Client: My target is an FMN-dependent NADH-azoreductase from an unclassified Lentisphaerota bacterium: MLNVLLLTGSPRPYGCSSSLAEVALEGMREAADIQVERVDAARLENKYRGCSSCYGCQPAKFRCMIHDATARLINRISDFQYIVLATPIYFFNISGQLKACTDRFMALCSYDDQGKVISPLQKIRLAAVVTSEGDAETSGLEVVELWLKWLSDFTGTAPIPILHKGNCCRDAGPAVREEELREKALAFGRSLIQ

The starting nanobody is: QVQLVESGGGVVQPGRSLRLSCAASGSISTFNAMGWYRQAPGKQRELVASIGSSGSNTNYADSVKGRFTISRDNSKNTMYLQMNSLKPEDTAVYYCYAVRVLKGKYYFGPARVYWGQGTQVTVSS

In silico complex, binder last:
């Protein structure tokens, strides 16, 4: 049984990014026995918007010491073998709702005695499902790709695969039912299991 | 080696105030953050308050917000915790800490953490 976190950053529970991520999860289920926990970052309680830079996590070691729902998720991140991030592109980047949550990944990072970053995230496979109203070249996908690259480089995770769908309408229904898109998302999900 | 020494703890009645001090043996202007943890008997250590190098980036636990104020005086190399309207639930050993972070390639580099030895605060009628 593999534990998968679906962490969504859309204010709309049936939006394109969330719906496409569900199809990717179906693809993962075709390849392995998985248990999914769904967390909507837009509805997570946050005392602050993002990381408060209090550095309380450094003496605590791999724990965010802010008492809110986001910290409770962060502090049990090792329960998961996979994290699927699902987000629309808002104003050329991941959604602010998702960013406020993922800023707290700072609490999961420290350094060993050789100056190398250590993190529980290193034992977790991350993947991203990213949607945009525009096409790939004009939406900000390159910014999200760079953000994911630096997240991976800093924390030491494996490279983070991305499933992108541009030209998404606000209502994901017709786009998700398209046979070619659905098969692409299923294949993406199967490919995450290795 | 930087040493942190707490003072100002004691026994007080509910509703009263105490001011804790954390004196450093060297300059505190180089710390990225300082703050206070507390540990009550039988409980996990919890962050009470923190303050950044500029003095304006403060953070408080919900249980103390509005009652406690953290501050720092770089000229005296001392951090303070003003604890007003004390409650029996505030009874704990209070530890000051400081973090000095080396420059990293990305967000932050290796962190050195310094701890004081703790000062007892007891709030009882």

Where does it sit?

Consultant: Numbering each chain sequentially, the modelled site includes a target stretch from K47 to I66, containing Y48, C54, Y55, G56, Q58 and P59, and a patch around M106, Y111, W150 and F154. The binder's CDR1, CDR2 and framework meet the first, while CDR3 spans both. Every structure and effect I describe comes from computational prediction, not measurement.

Client: Binder T58, in CDR2, has no stable contact with the target. Would T58V be worth keeping for binding?

Consultant: Not especially; predicted binding barely changes. Valine only grazes target Y48, so replacing the hydroxyl with a methyl seems to offer little.

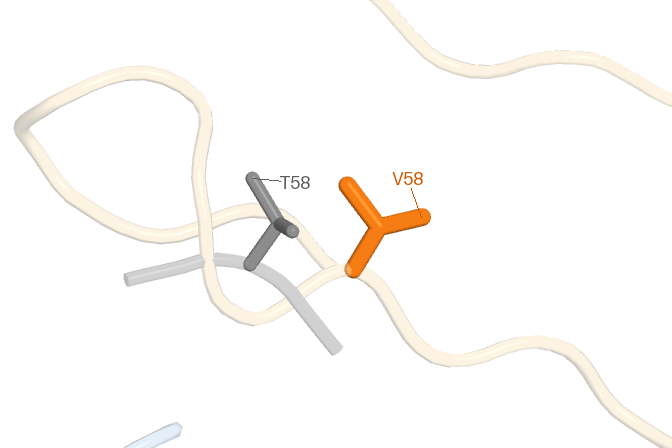
T58V, with the old side chain gray and the new one orange; target residues, blue in these close-ups, are too distant to appear here. Only one of the repeated predictions is pictured each time, with dashes for its possible hydrogen bonds; a bond that most other predictions lack is treated as absent in the text.

Client: Binder F108, in CDR3, rests against target Q58, M106, C109, Y111 and F154, and its backbone hydrogen-bonds to Y111. Is F108I worth synthesizing for tighter binding?

Consultant: Probably not; binding looks unchanged in the model. Isoleucine keeps the backbone bond and touches target Y55, M106 and F154. Despite its broad contacts, the aromatic ring appears replaceable.

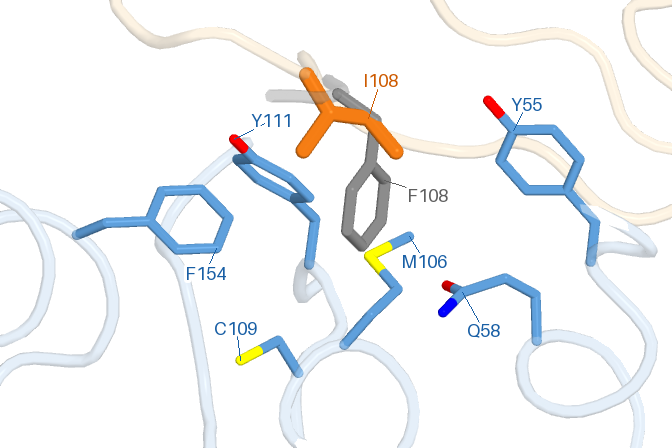
F108I with target Y55, Q58, M106, C109, Y111 and F154.

Client: Its neighbor Y107 lies against target M106. Would I regret ordering Y107T?

Consultant: Not really; expected binding is unchanged. Threonine meets target F154 instead, perhaps trading one hydrophobic contact for another.

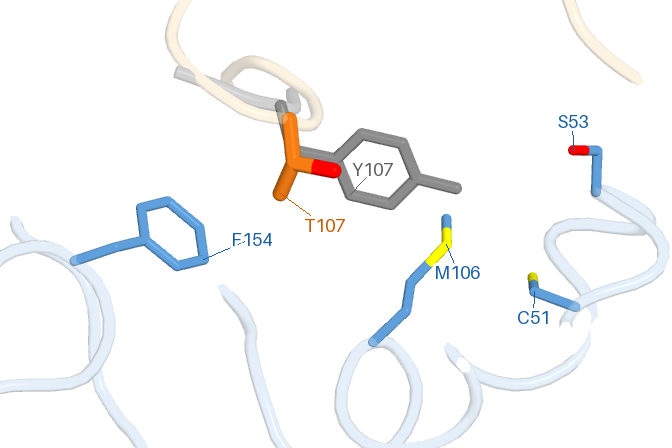
Y107T with target C51, S53, M106 and F154.

Client: Binder T30, in CDR1, makes no lasting target contact. Would T30S bind less well than the parent sequence?

Consultant: No, about as well, by prediction. Serine also stays clear of the target, so the missing methyl probably has no interface role.

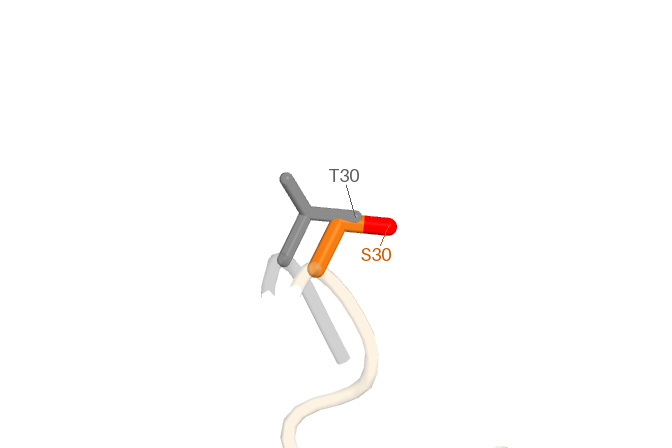
T30S, with no target residue near enough to draw.

Client: Binder Y106, in CDR3, leans on target W150 and F154. Would Y106I bind weaker or stronger?

Consultant: Probably neither; the predictions are roughly equal. Isoleucine reaches the same rings, suggesting that a nonpolar surface is sufficient there.

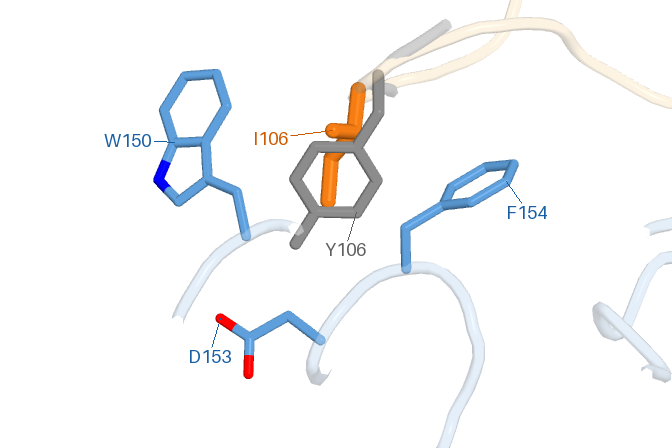
Y106I with target W150, D153 and F154.

Client: Binder Y97, at the base of CDR3, sits against target P59. If I adopt Y97W, is it worth keeping?

Consultant: Yes, predicted binding improves, and it enters the parent sequence. Tryptophan retains target P59 and extends to Y55 and G56, although binder F108 loses target M106. The larger ring plausibly covers more of this surface, where glycine leaves room to approach the backbone.

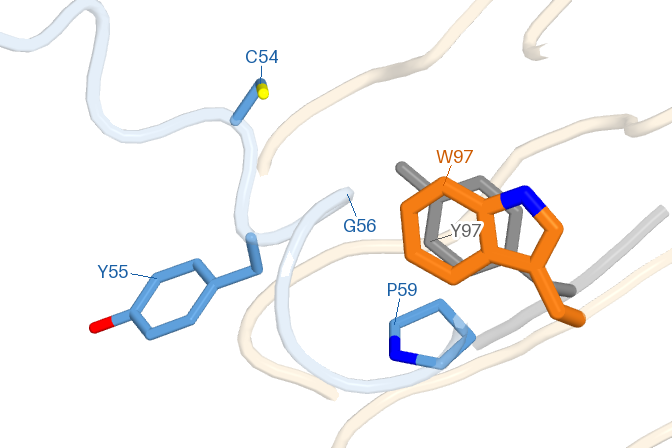
Y97W with target C54, Y55, G56 and P59.

Client: Binder W97 now covers target Y55, G56 and P59, while G109 in CDR3 just brushes target Y111. Is W97V with G109I worth synthesizing?

Consultant: No, it is predicted to bind far worse. Valine keeps only target P59, and I109 makes a backbone hydrogen bond to Y111. Binder Y37 also loses target M65, and binder Y107 loses M106. Shrinking the ring may leave a gap, and replacing glycine may strain the loop, but the pairing prevents assigning blame.

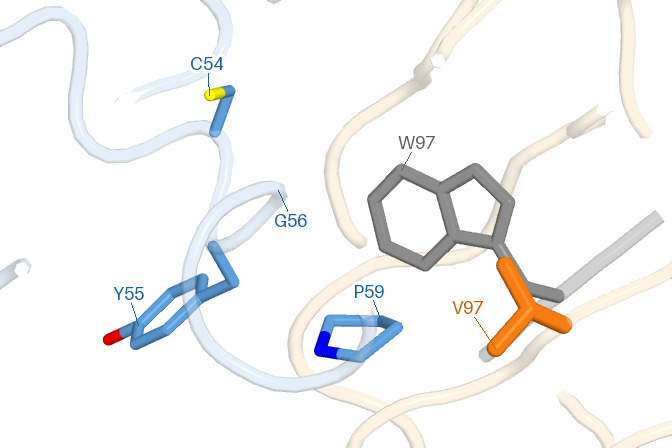
W97V with target C54, Y55, G56 and P59.

Client: Binder A111, in CDR3, touches target Q58. Is A111V an order I'd regret?

Consultant: Not really; modelled binding holds steady. Valine still meets Q58. Binder F108 regains target M106 while binder Y107 loses F154, so the changes may simply balance.

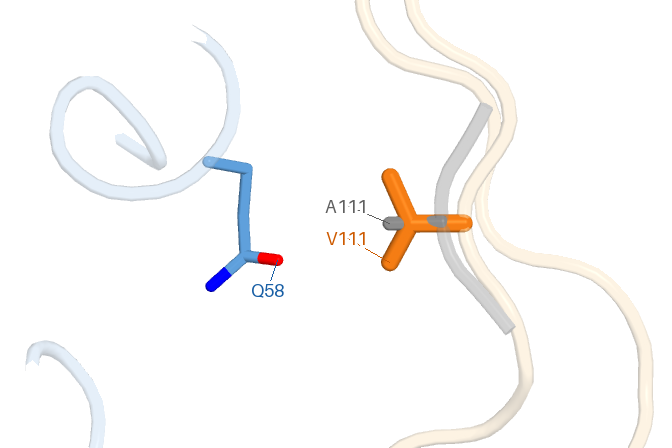
A111V with target Q58.

Client: Binder S50, in CDR2, hardly reaches target C54. Would S50P bind less well than the parent sequence?

Consultant: No, it is expected to bind better, so the parent sequence now carries S50P alongside Y97W. Proline settles against C54, and binder N59 gains contact with target I66. A compact nonpolar ring likely suits cysteine better than a hydroxyl does, and its rigidity may help position CDR2.

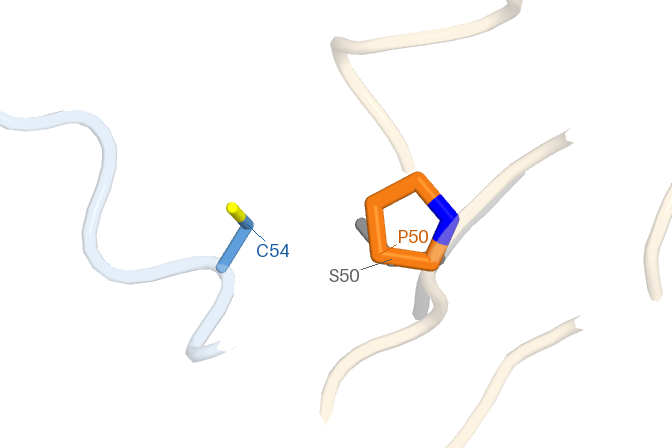
S50P with target C54.

Client: Binder N32, in CDR1, lies on target Y55. Does N32D come out weaker or stronger?

Consultant: Roughly equal, in the model. Aspartate only skims Y55, while binder L102 gains a backbone hydrogen bond to target Y111. The charge brings no evident advantage beside the aromatic ring.

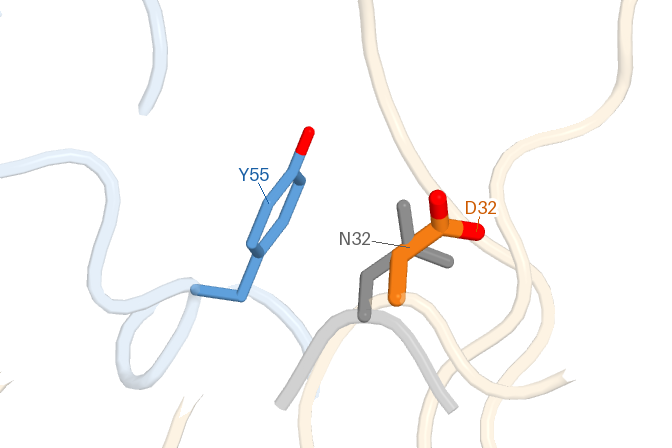
N32D with target Y55.

Client: Binder P110, in CDR3, rests on target Y111. Would P110F be worth adopting?

Consultant: No, predicted binding declines. Phenylalanine keeps Y111 and adds target G115, so the contacts don't explain the drop. Proline may be holding the loop in a useful shape.

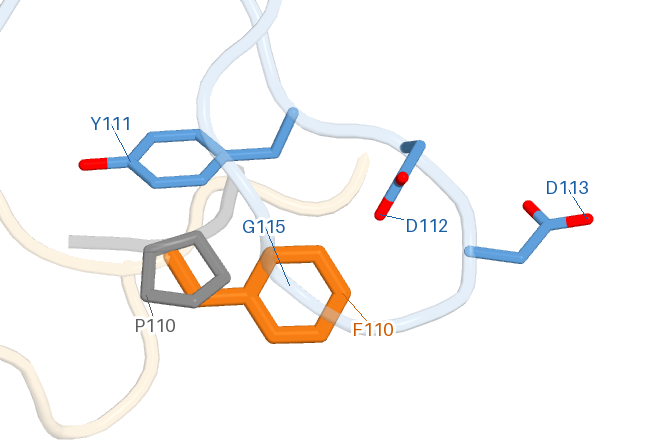
P110F with target Y111, D112, D113 and G115.

Client: In the current parent sequence, the backbone of binder T58 hydrogen-bonds to target Y48. Is T58K worth making for tighter binding?

Consultant: Probably not; computed binding looks the same. The bond disappears and lysine merely grazes target S52, with no salt bridge to make use of its charge.

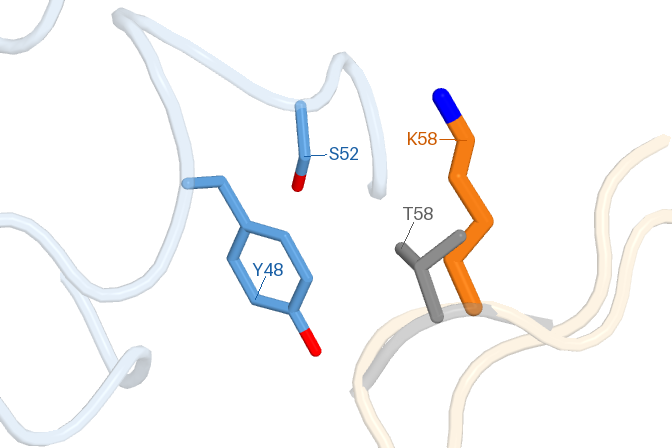
T58K with target Y48 and S52.

Client: Starting again from T58 and its backbone bond to target Y48, would I regret T58I?

Consultant: Not really; the prediction stays level, although isoleucine holds no consistent target contact. With valine, lysine and isoleucine all tolerated, neither this side chain nor that bond seems to matter much.

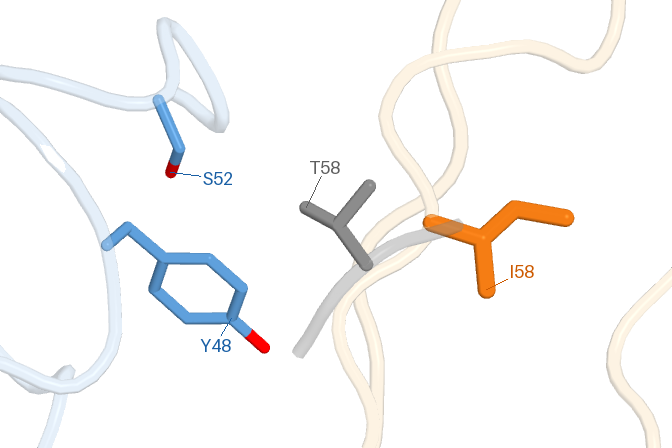
T58I with target Y48 and S52.

Client: Binder P50 sits against target C54. Would P50Y bind less well than the parent sequence?

Consultant: Yes, less well, according to the model. Tyrosine still touches C54, but binder N59 loses target I66, W97 loses Y55, and V99 loses P59. The bulky ring probably pushes nearby parts of the interface apart.

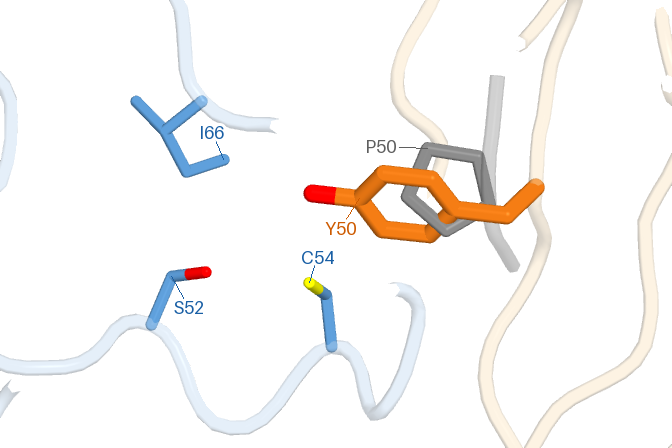
P50Y with target S52, C54 and I66.

Client: Binder F108 now contacts target Q58, C109, Y111 and F154, with its backbone bond to Y111. Binder V113, also in CDR3, meets target Q58 and P59. Is F108S with V113P weaker or stronger?

Consultant: Probably neither; they are predicted to be about equal. Serine keeps only F154, while proline preserves Q58 and P59. Binder A111 picks up target Y55, and binder R112 hydrogen-bonds to the backbone of target D112. The loop may resettle enough to offset the missing ring.

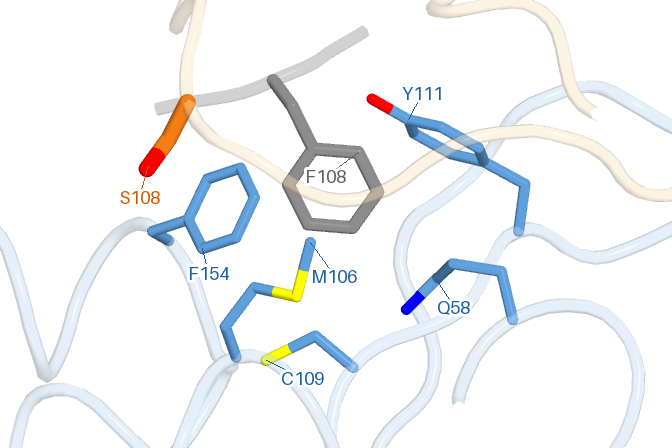
F108S with target Q58, M106, C109, Y111 and F154.

Client: Binder N59, in CDR2, hydrogen-bonds to target Y48 and S52 and lies against Y48 and I66. Binder F108 has the contacts I just described. Would N59H with F108S be worth keeping?

Consultant: Yes, predicted binding improves, and both mutations join the parent sequence. Histidine keeps the Y48 hydrogen bond and the I66 contact, while serine only brushes target Y111 and F154. These reduced contacts don't explain the gain. Histidine may fit better between a polar group and a hydrophobic one, or CDR3 may sit more comfortably, but neither mutation appears alone, so the credit belongs to the pair.

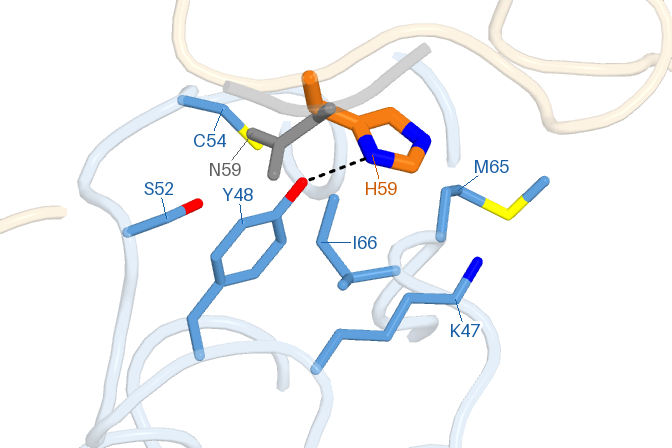
N59H with target K47, Y48, S52, C54, M65 and I66.

Client: Which design is best overall?

Consultant: The one carrying S50P, N59H, Y97W and F108S. It is predicted to bind far better than the start, with a confidently modelled interface: QVQLVESGGGVVQPGRSLRLSCAASGSISTFNAMGWYRQAPGKQRELVAPIGSSGSNTHYADSVKGRFTISRDNSKNTMYLQMNSLKPEDTAVYYCWAVRVLKGKYYSGPARVYWGQGTQVTVSS

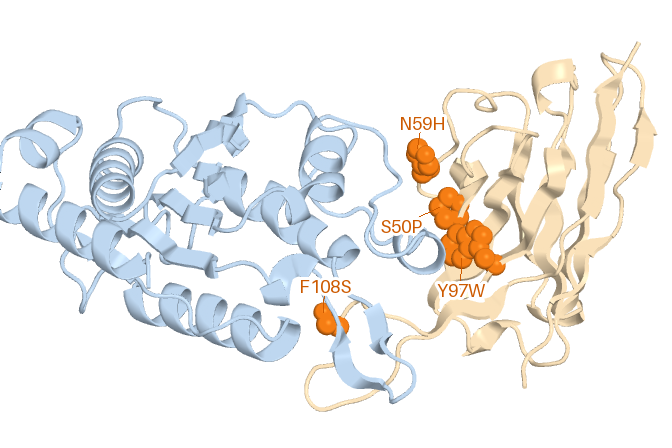
The final complex, with the target pale blue, the binder pale orange and side chains that differ from the start as orange spheres.

Client: So what does this target want from a binder?

Consultant: The predictions favor close nonpolar coverage of target C54 through P59. That means a broad aromatic ring at binder 97, across target Y55, G56 and P59, and a compact proline at binder 50 against C54. Binder N32, A33, V99 and V101 also meet Y55, while Y37, V113 and W115 surround P59.

Polar contacts border this region. Binder H59, favored together with S108, hydrogen-bonds to target Y48, binder D62 forms a salt bridge with K47, and binder Y37 bonds to the G56 backbone. Those last two persist in the model, but no mutation probes their importance.

At the other patch, the predictions favor proline at binder 110, against target C109, S110, Y111 and F154, and accept either tyrosine or isoleucine at binder 106, against W150 and F154. Binder 108 need not be aromatic, and the mutations at binder 30, 32, 58, 107 and 111 offer little. The predictions argue against tyrosine at 50, phenylalanine at 110, and combining valine at 97 with isoleucine at 109.